# A nanobody against a helix of phosphoribosyl-AMP cyclohydrolase

The starting design was a 116-residue nanobody that sat against a helix of phosphoribosyl-AMP cyclohydrolase from Bacillota, with all three CDR loops in contact. Structures and outcomes here are all computed predictions, with no measured affinities behind them.

Target sequence: MKPDFEKGDGLLTTVVTDADTKDVLMVAWMNAESYQRTLASGQTWFWSRSRQELWHKGATSGNLQDVVSMTLDCDQDTLLVAVHPHGPACHTGHTSCFFNPVELEQGA

Starting design: QLQLVESGGGLVQAGGSMRLSCAASGTSKILMMGWHRQAPGKQRELVAKIGKLGTYYDDSVKGRFTISRDNTKNTVYLQMNSLKVEDTAVYYCAAATEENFLENYWGQGTQVTVSS

Here is the predicted structure of the unmutated complex.
Amino acid sequence: MKPDFEKGDGLLTTVVTDADTKDVLMVAWMNAESYQRTLASGQTWFWSRSRQELWHKGATSGNLQDVVSMTLDCDQDTLLVAVHPHGPACHTGHTSCFFNPVELEQGA
Amino acid sequence: QLQLVESGGGLVQAGGSMRLSCAASGTSKILMMGWHRQAPGKQRELVAKIGKLGTYYDDSVKGRFTISRDNTKNTVYLQMNSLKVEDTAVYYCAAATEENFLENYWGQGTQVTVSS
Repeated sequence: MKPDFEKGDGLLTTVVTDADTKDVLMVAWMNAESYQRTLASGQTWFWSRSRQELWHKGATSGNLQDVVSMTLDCDQDTLLVAVHPHGPACHTGHTSCFFNPVELEQGA
Repeated sequence: QLQLVESGGGLVQAGGSMRLSCAASGTSKILMMGWHRQAPGKQRELVAKIGKLGTYYDDSVKGRFTISRDNTKNTVYLQMNSLKVEDTAVYYCAAATEENFLENYWGQGTQVTVSS
């Protein structure tokens, strides 16, 4: 089964989870080349929309992400990647990029 | 730089087996290795490839050919069983590196001839 890059205008939304804790670590994007590099290397490669270039996650910092499994969603336009991380996923040093809570309003 | 050297080709009778080897040397980081073949008058075609997360086989060789890689990742093998005359071709080792992923490095090729 292959990703549907056409639905995302050449990009594949990618959700990265910790294979052990199941925590969502980050969301990023792949193009066809970074997806193939991920399959070939066993480590996550992304497409940086802001820099318009390929991105080997952790290549400079050492915070590499070793792929354990990859799963497409029902529409094949979103990829779930379970990884063993070598360090924080977030450039701020947090394990996960999801550390800013949104206050939920109470209706009652 | 990367150099690829194939070995193991030759003449074999239909129904026989043959094992090809490809040794890689150089400083480039290899992400993917594989085998292509080119029969006379035809285009070079992918036969099999192997990366960290799996293998691929062309439909014409599934169940007959097996690609494998040494744990050191310097050598790839192609075990060819139940060979057919149509498997006759020059077999080329290919490698895709981190710095030049979209274009393969190629070996010189090794002739495989399957006689009836």

Numbering is sequential along each chain and follows no antibody scheme. In CDR1, L31 and M32 lay against the target's S41 and A40, respectively. CDR2 held the end of the helix through main-chain hydrogen bonds, K52 to target A40 and L53 to target L39, with the L53 side chain among the target's L39, G42 and V67. In CDR3, E98 reached target R37, W45 and H56, F101 covered target Q36, R37 and A40, and L102 rested on target E33.

## The loops along the helix

The first design combined L53F with L102G and was predicted to bind far worse than the start. It could not be placed reliably on the target, so its contacts are unknown. A ring may have crowded the space L53 filled, while glycine removed the side chain that had met target E33.

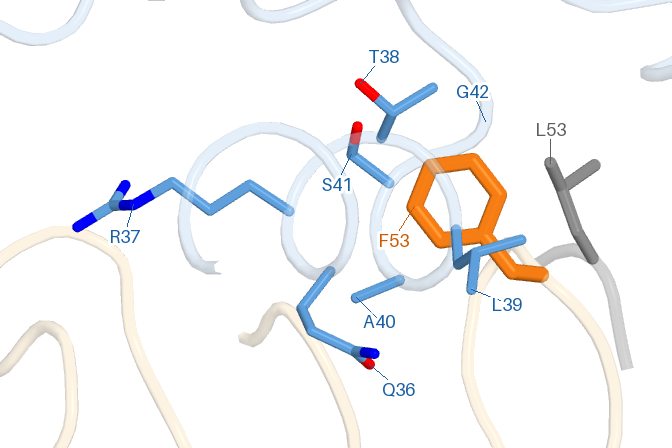
L53F, laid onto the earlier design's pose beside target Q36 to G42, with the old side chain gray, the new one orange and target residues blue. Throughout, dashed lines are the polar contacts of just the one model drawn; the description keeps to bonds found in a majority of the models.

L31F with F101Y also gave a large predicted loss. Both edits enlarged side chains that had lain against the helix, L31 at target S41 and F101 across Q36, R37 and A40. Crowding is plausible, but there was no trustworthy pose in which to check it.

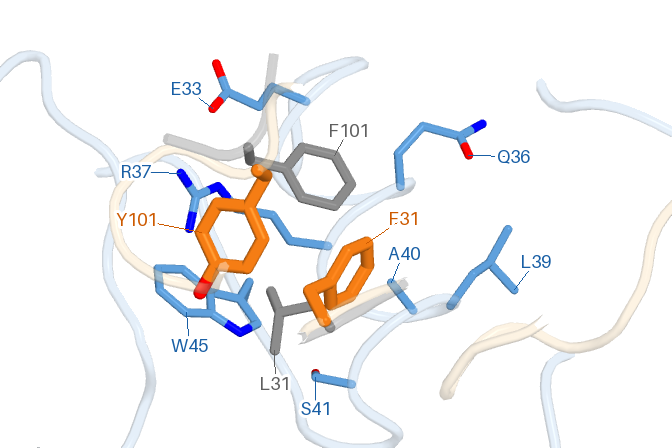
F101Y and L31F, laid onto the earlier design's pose, with target residues including Q36, R37, A40 and S41.

The predicted effect of G51L with K52S was negative. G51 had only grazed target L39 and A40, while K52 had bonded to the A40 backbone and leaned on S41 and G42. Serine can make the same main-chain bond, but the placement was too uncertain to show what survived.

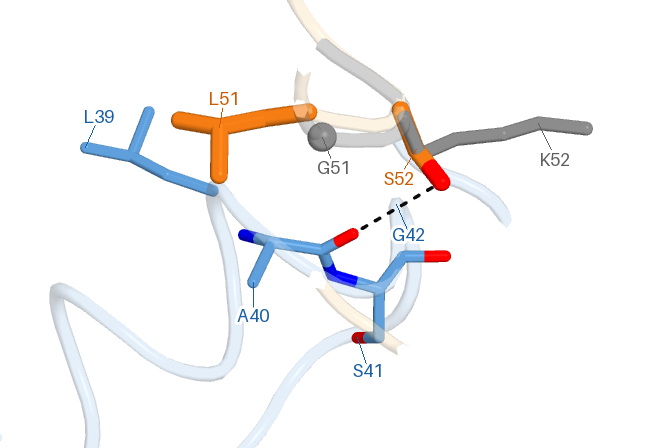
K52S and G51L beside target L39, A40, S41 and G42.

## The flanks of the site

Y56E, made alone, was predicted to be beneficial and gave the new running best. Neither tyrosine nor glutamate at binder position 56 held a steady contact with the target. The edit swapped an aromatic ring for a negative charge, but the contacts do not explain the gain.

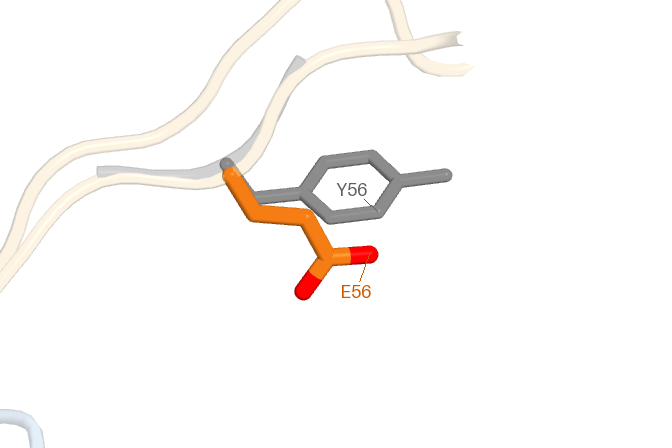
Y56E on the binder, with no target residue close enough to be drawn.

Adding L31I and E98A produced a design expected to be a much weaker binder. In the running best, L31 had touched target S41, and E98 had lain against target W45 while its backbone bonded to R37. Alanine would have less reach toward W45, and isoleucine branches closer to the main chain, but without a dependable pose neither explanation could be checked.

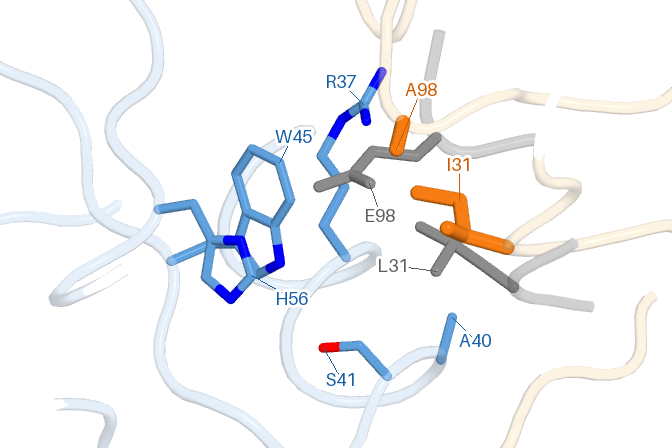
L31I and E98A with target R37, A40, S41, W45 and H56.

S28G with M32L brought a predicted gain, and both joined Y56E in the running best. Binder position 28 had no lasting target contact before or after, and L32 rested on target A40 as methionine had. Glycine may have eased the CDR1 conformation, or the less flexible leucine may have suited the small alanine surface, but the edits were not separated.

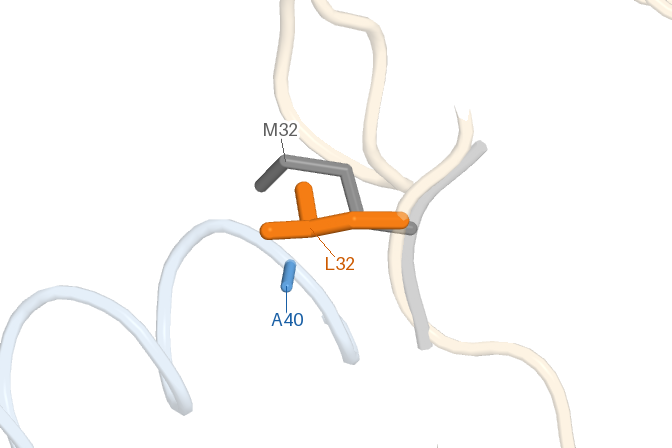
M32L next to target A40.

The design carrying G51Y and L102H was predicted to bind worse. Locally it looked attractive: Y51 lay against target L39 and A40, and H102 added a hydrogen bond to target E33. Elsewhere, however, L32 left target A40 and E98 lost its hydrogen bond to target H56, suggesting that the new side chains were accommodated at the expense of existing contacts.

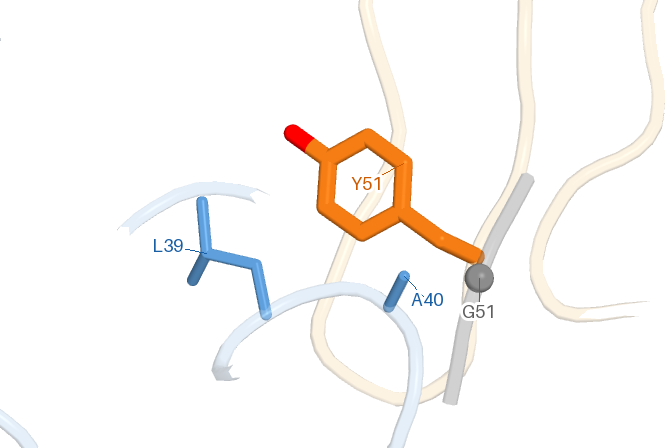
G51Y beside target L39 and A40.

## The hollow by target V67 and the patch by target W45

L53V with E98Y was predicted to be strongly deleterious. V53 kept the main-chain bond and the same neighbours as leucine, and Y98 retained contacts with target R37, W45 and H56. The binder's L31 even gained target A40, and its E56 formed a salt bridge with target K2. The contacts do not account for this result.

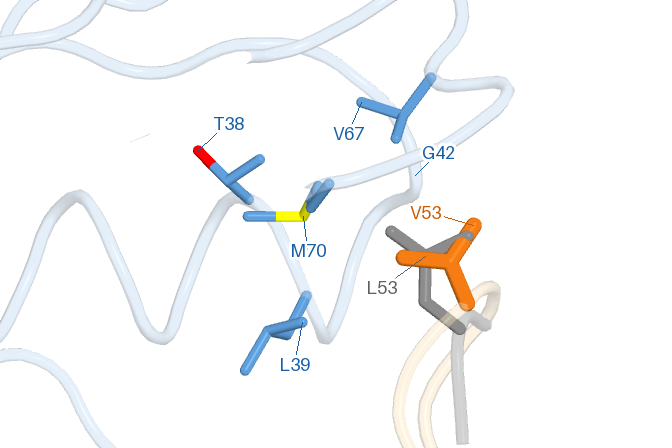
L53V among target T38, L39, G42, V67 and M70.

On its own, L53Y caused a large predicted loss. Leucine had fitted among target L39, G42 and V67, whereas the tyrosine design found no convincing placement. The likely reading is that this small, mostly nonpolar hollow poorly accommodates a long, rigid ring with a polar tip.

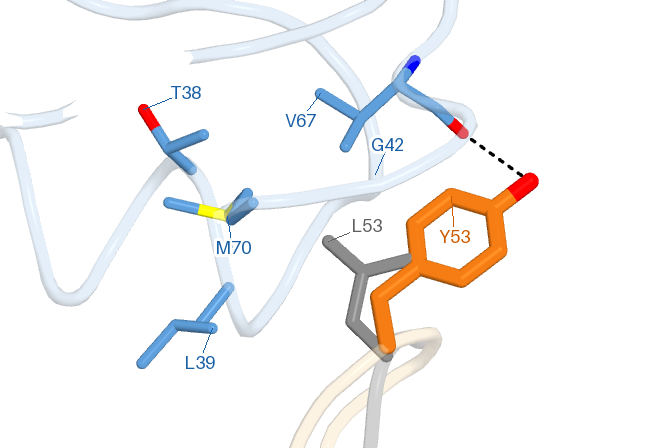
L53Y with target L39, G42, V67 and their neighbours.

L53F returned alongside F101M, and the predicted effect was again strongly negative. The edits replaced both the leucine in the hollow and the ring covering target Q36, R37 and A40, and no reliable complex emerged. This agreed with the tyrosine result, although F101M may have contributed.

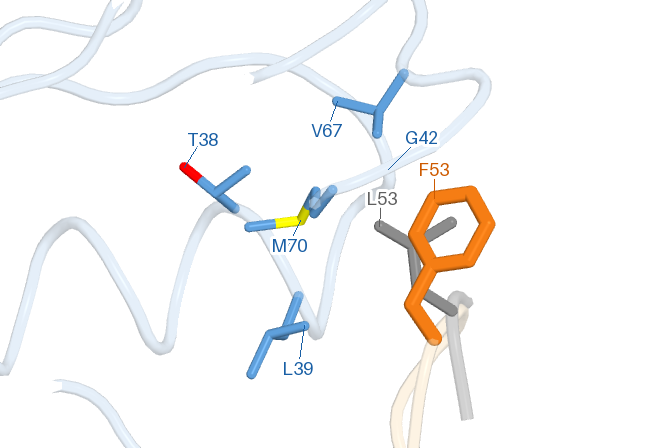
L53F near target T38, L39, G42, V67 and M70.

With L32T and E98P, the nanobody was expected to be a weaker binder. T32 only brushed target A40, and P98 kept the backbone bond to target R37 but lost W45 and H56. A new hydrogen bond from binder K49 to target Q36 apparently did not make up for the shorter reach of these side chains.

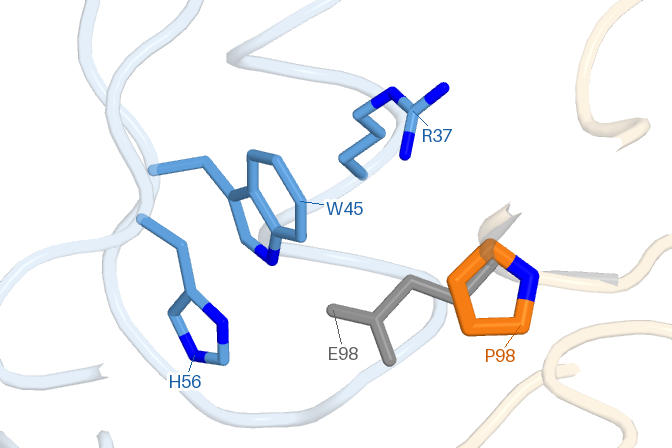
E98P with target R37, W45 and H56.

The single edit L53A was predicted to make binding far worse. Alanine kept the main-chain bond to target L39 and still touched L39 and V67, but no longer G42. Binder L31 moved from target S41 to A40, binder K49 picked up target Q36 and L39, and E98 lost target R37 and W45. Such distant changes suggest that leucine, by filling the hollow, helped set the position of the whole nanobody.

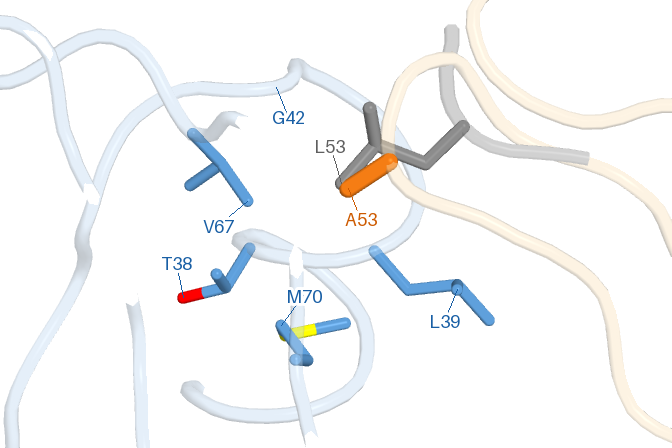
L53A amid target T38, L39, G42, V67 and M70.

## The helix face from target E33 to L39

G54I with L102N was predicted to bind better, and both edits were carried into the running best. Where glycine had made no stable contact, I54 laid a hydrophobic side chain against target L39. N102 replaced leucine's nonpolar contact with a hydrogen bond to target E33, a natural pairing of amide and carboxylate. Either edit, or both, could have supplied the gain.

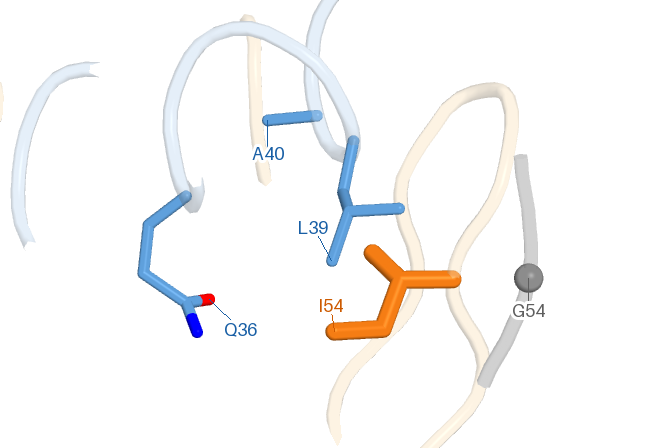
G54I beside target Q36, L39 and A40.

A predicted loss followed from L31M with L53H. M31 reached beyond target S41 to R37 and W45, while H53 kept the main-chain bond to target L39 and added a hydrogen bond to the V67 backbone. Histidine lost target G42, though, and placing a polar ring in the hollow may have cost more than the new bond returned.

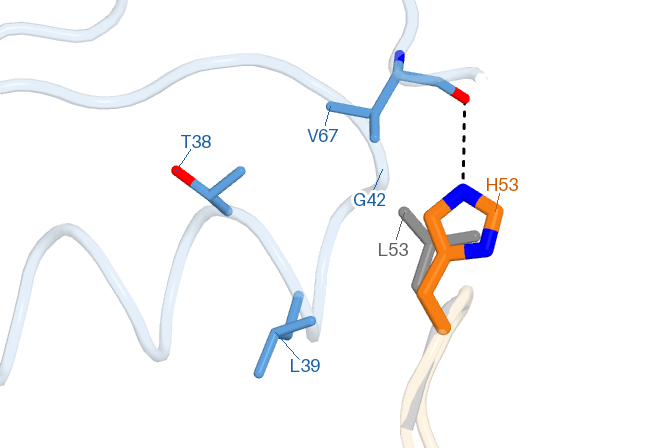
L53H with target T38, L39, G42 and V67.

L53M with F101M was predicted to be deleterious. M53 held target L39 and V67 but not G42. F101 had by then spanned target E33, Q36, R37 and A40, whereas M101 met only Q36 and R37, and N102 lost its bond to E33. Flexible methionines seemed to preserve the hydrophobic character without reproducing the shapes.

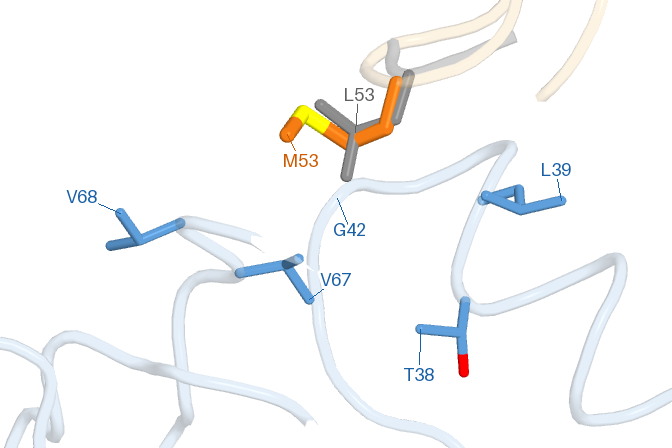
L53M among target T38, L39, G42, V67 and V68.

The design with F101V and N102H was expected to be a far weaker binder. V101 touched only target R37, giving up E33, Q36 and A40, while H102 kept a hydrogen bond to E33 and also lay against it. The lost coverage of the helix points toward the valine, though the pair does not isolate it.

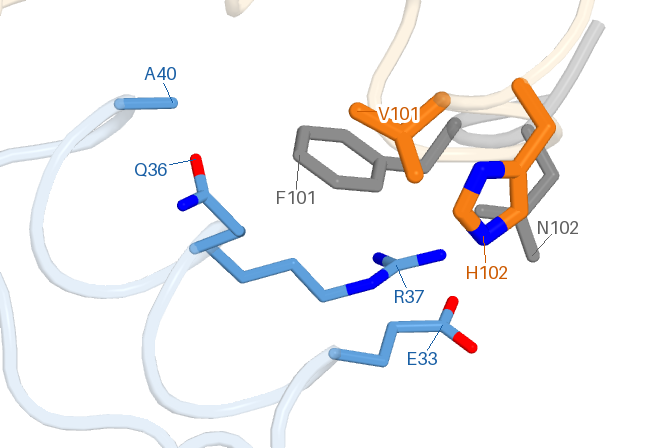
F101V and N102H facing target E33, Q36, R37 and A40.

## The whole interface

The best design overall carried S28G, M32L, G54I, Y56E and L102N. It was predicted to bind far better than the start, and its interface was modelled with confidence.

Final design: QLQLVESGGGLVQAGGSMRLSCAASGTGKILLMGWHRQAPGKQRELVAKIGKLITEYDDSVKGRFTISRDNTKNTVYLQMNSLKVEDTAVYYCAAATEENFNENYWGQGTQVTVSS

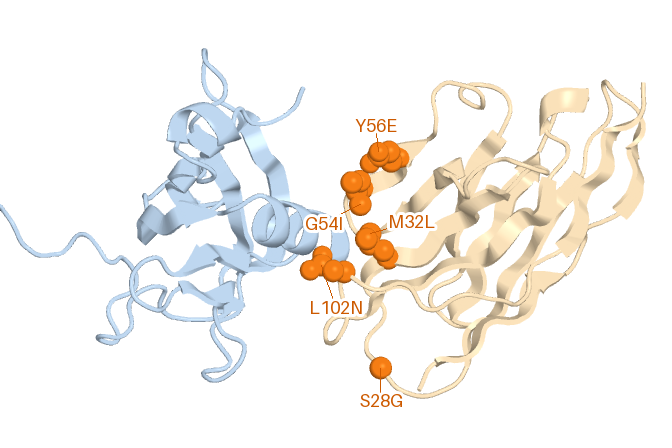
The whole final complex, with the target pale blue, the binder pale orange and side chains that differ from the start as orange spheres.

The predictions favor a binder that holds the end of the target helix through the main chain of K52 and L53, with leucine filling the hollow between target L39, G42 and V67. That leucine has the clearest support: tyrosine and alanine each gave a large predicted loss alone, and every paired design that replaced it also fell behind.

On evidence from paired edits, the predictions also favor phenylalanine at binder position 101 to cover the helix, glutamate at 98 beside target R37 and W45, and leucines at 31 and 32 against target S41 and A40. The room for change lay at the margins, with a hydrophobic isoleucine at 54 against target L39, an asparagine at 102 bonding to target E33, and glutamate at 56 and glycine at 28 outside the steady contacts.

They disfavor rings or very small side chains at binder position 53 and, less certainly, bulk at 51 and shorter side chains at 98 or 101. Extra contacts were not enough in themselves, since several designs gained them and were still predicted to bind worse.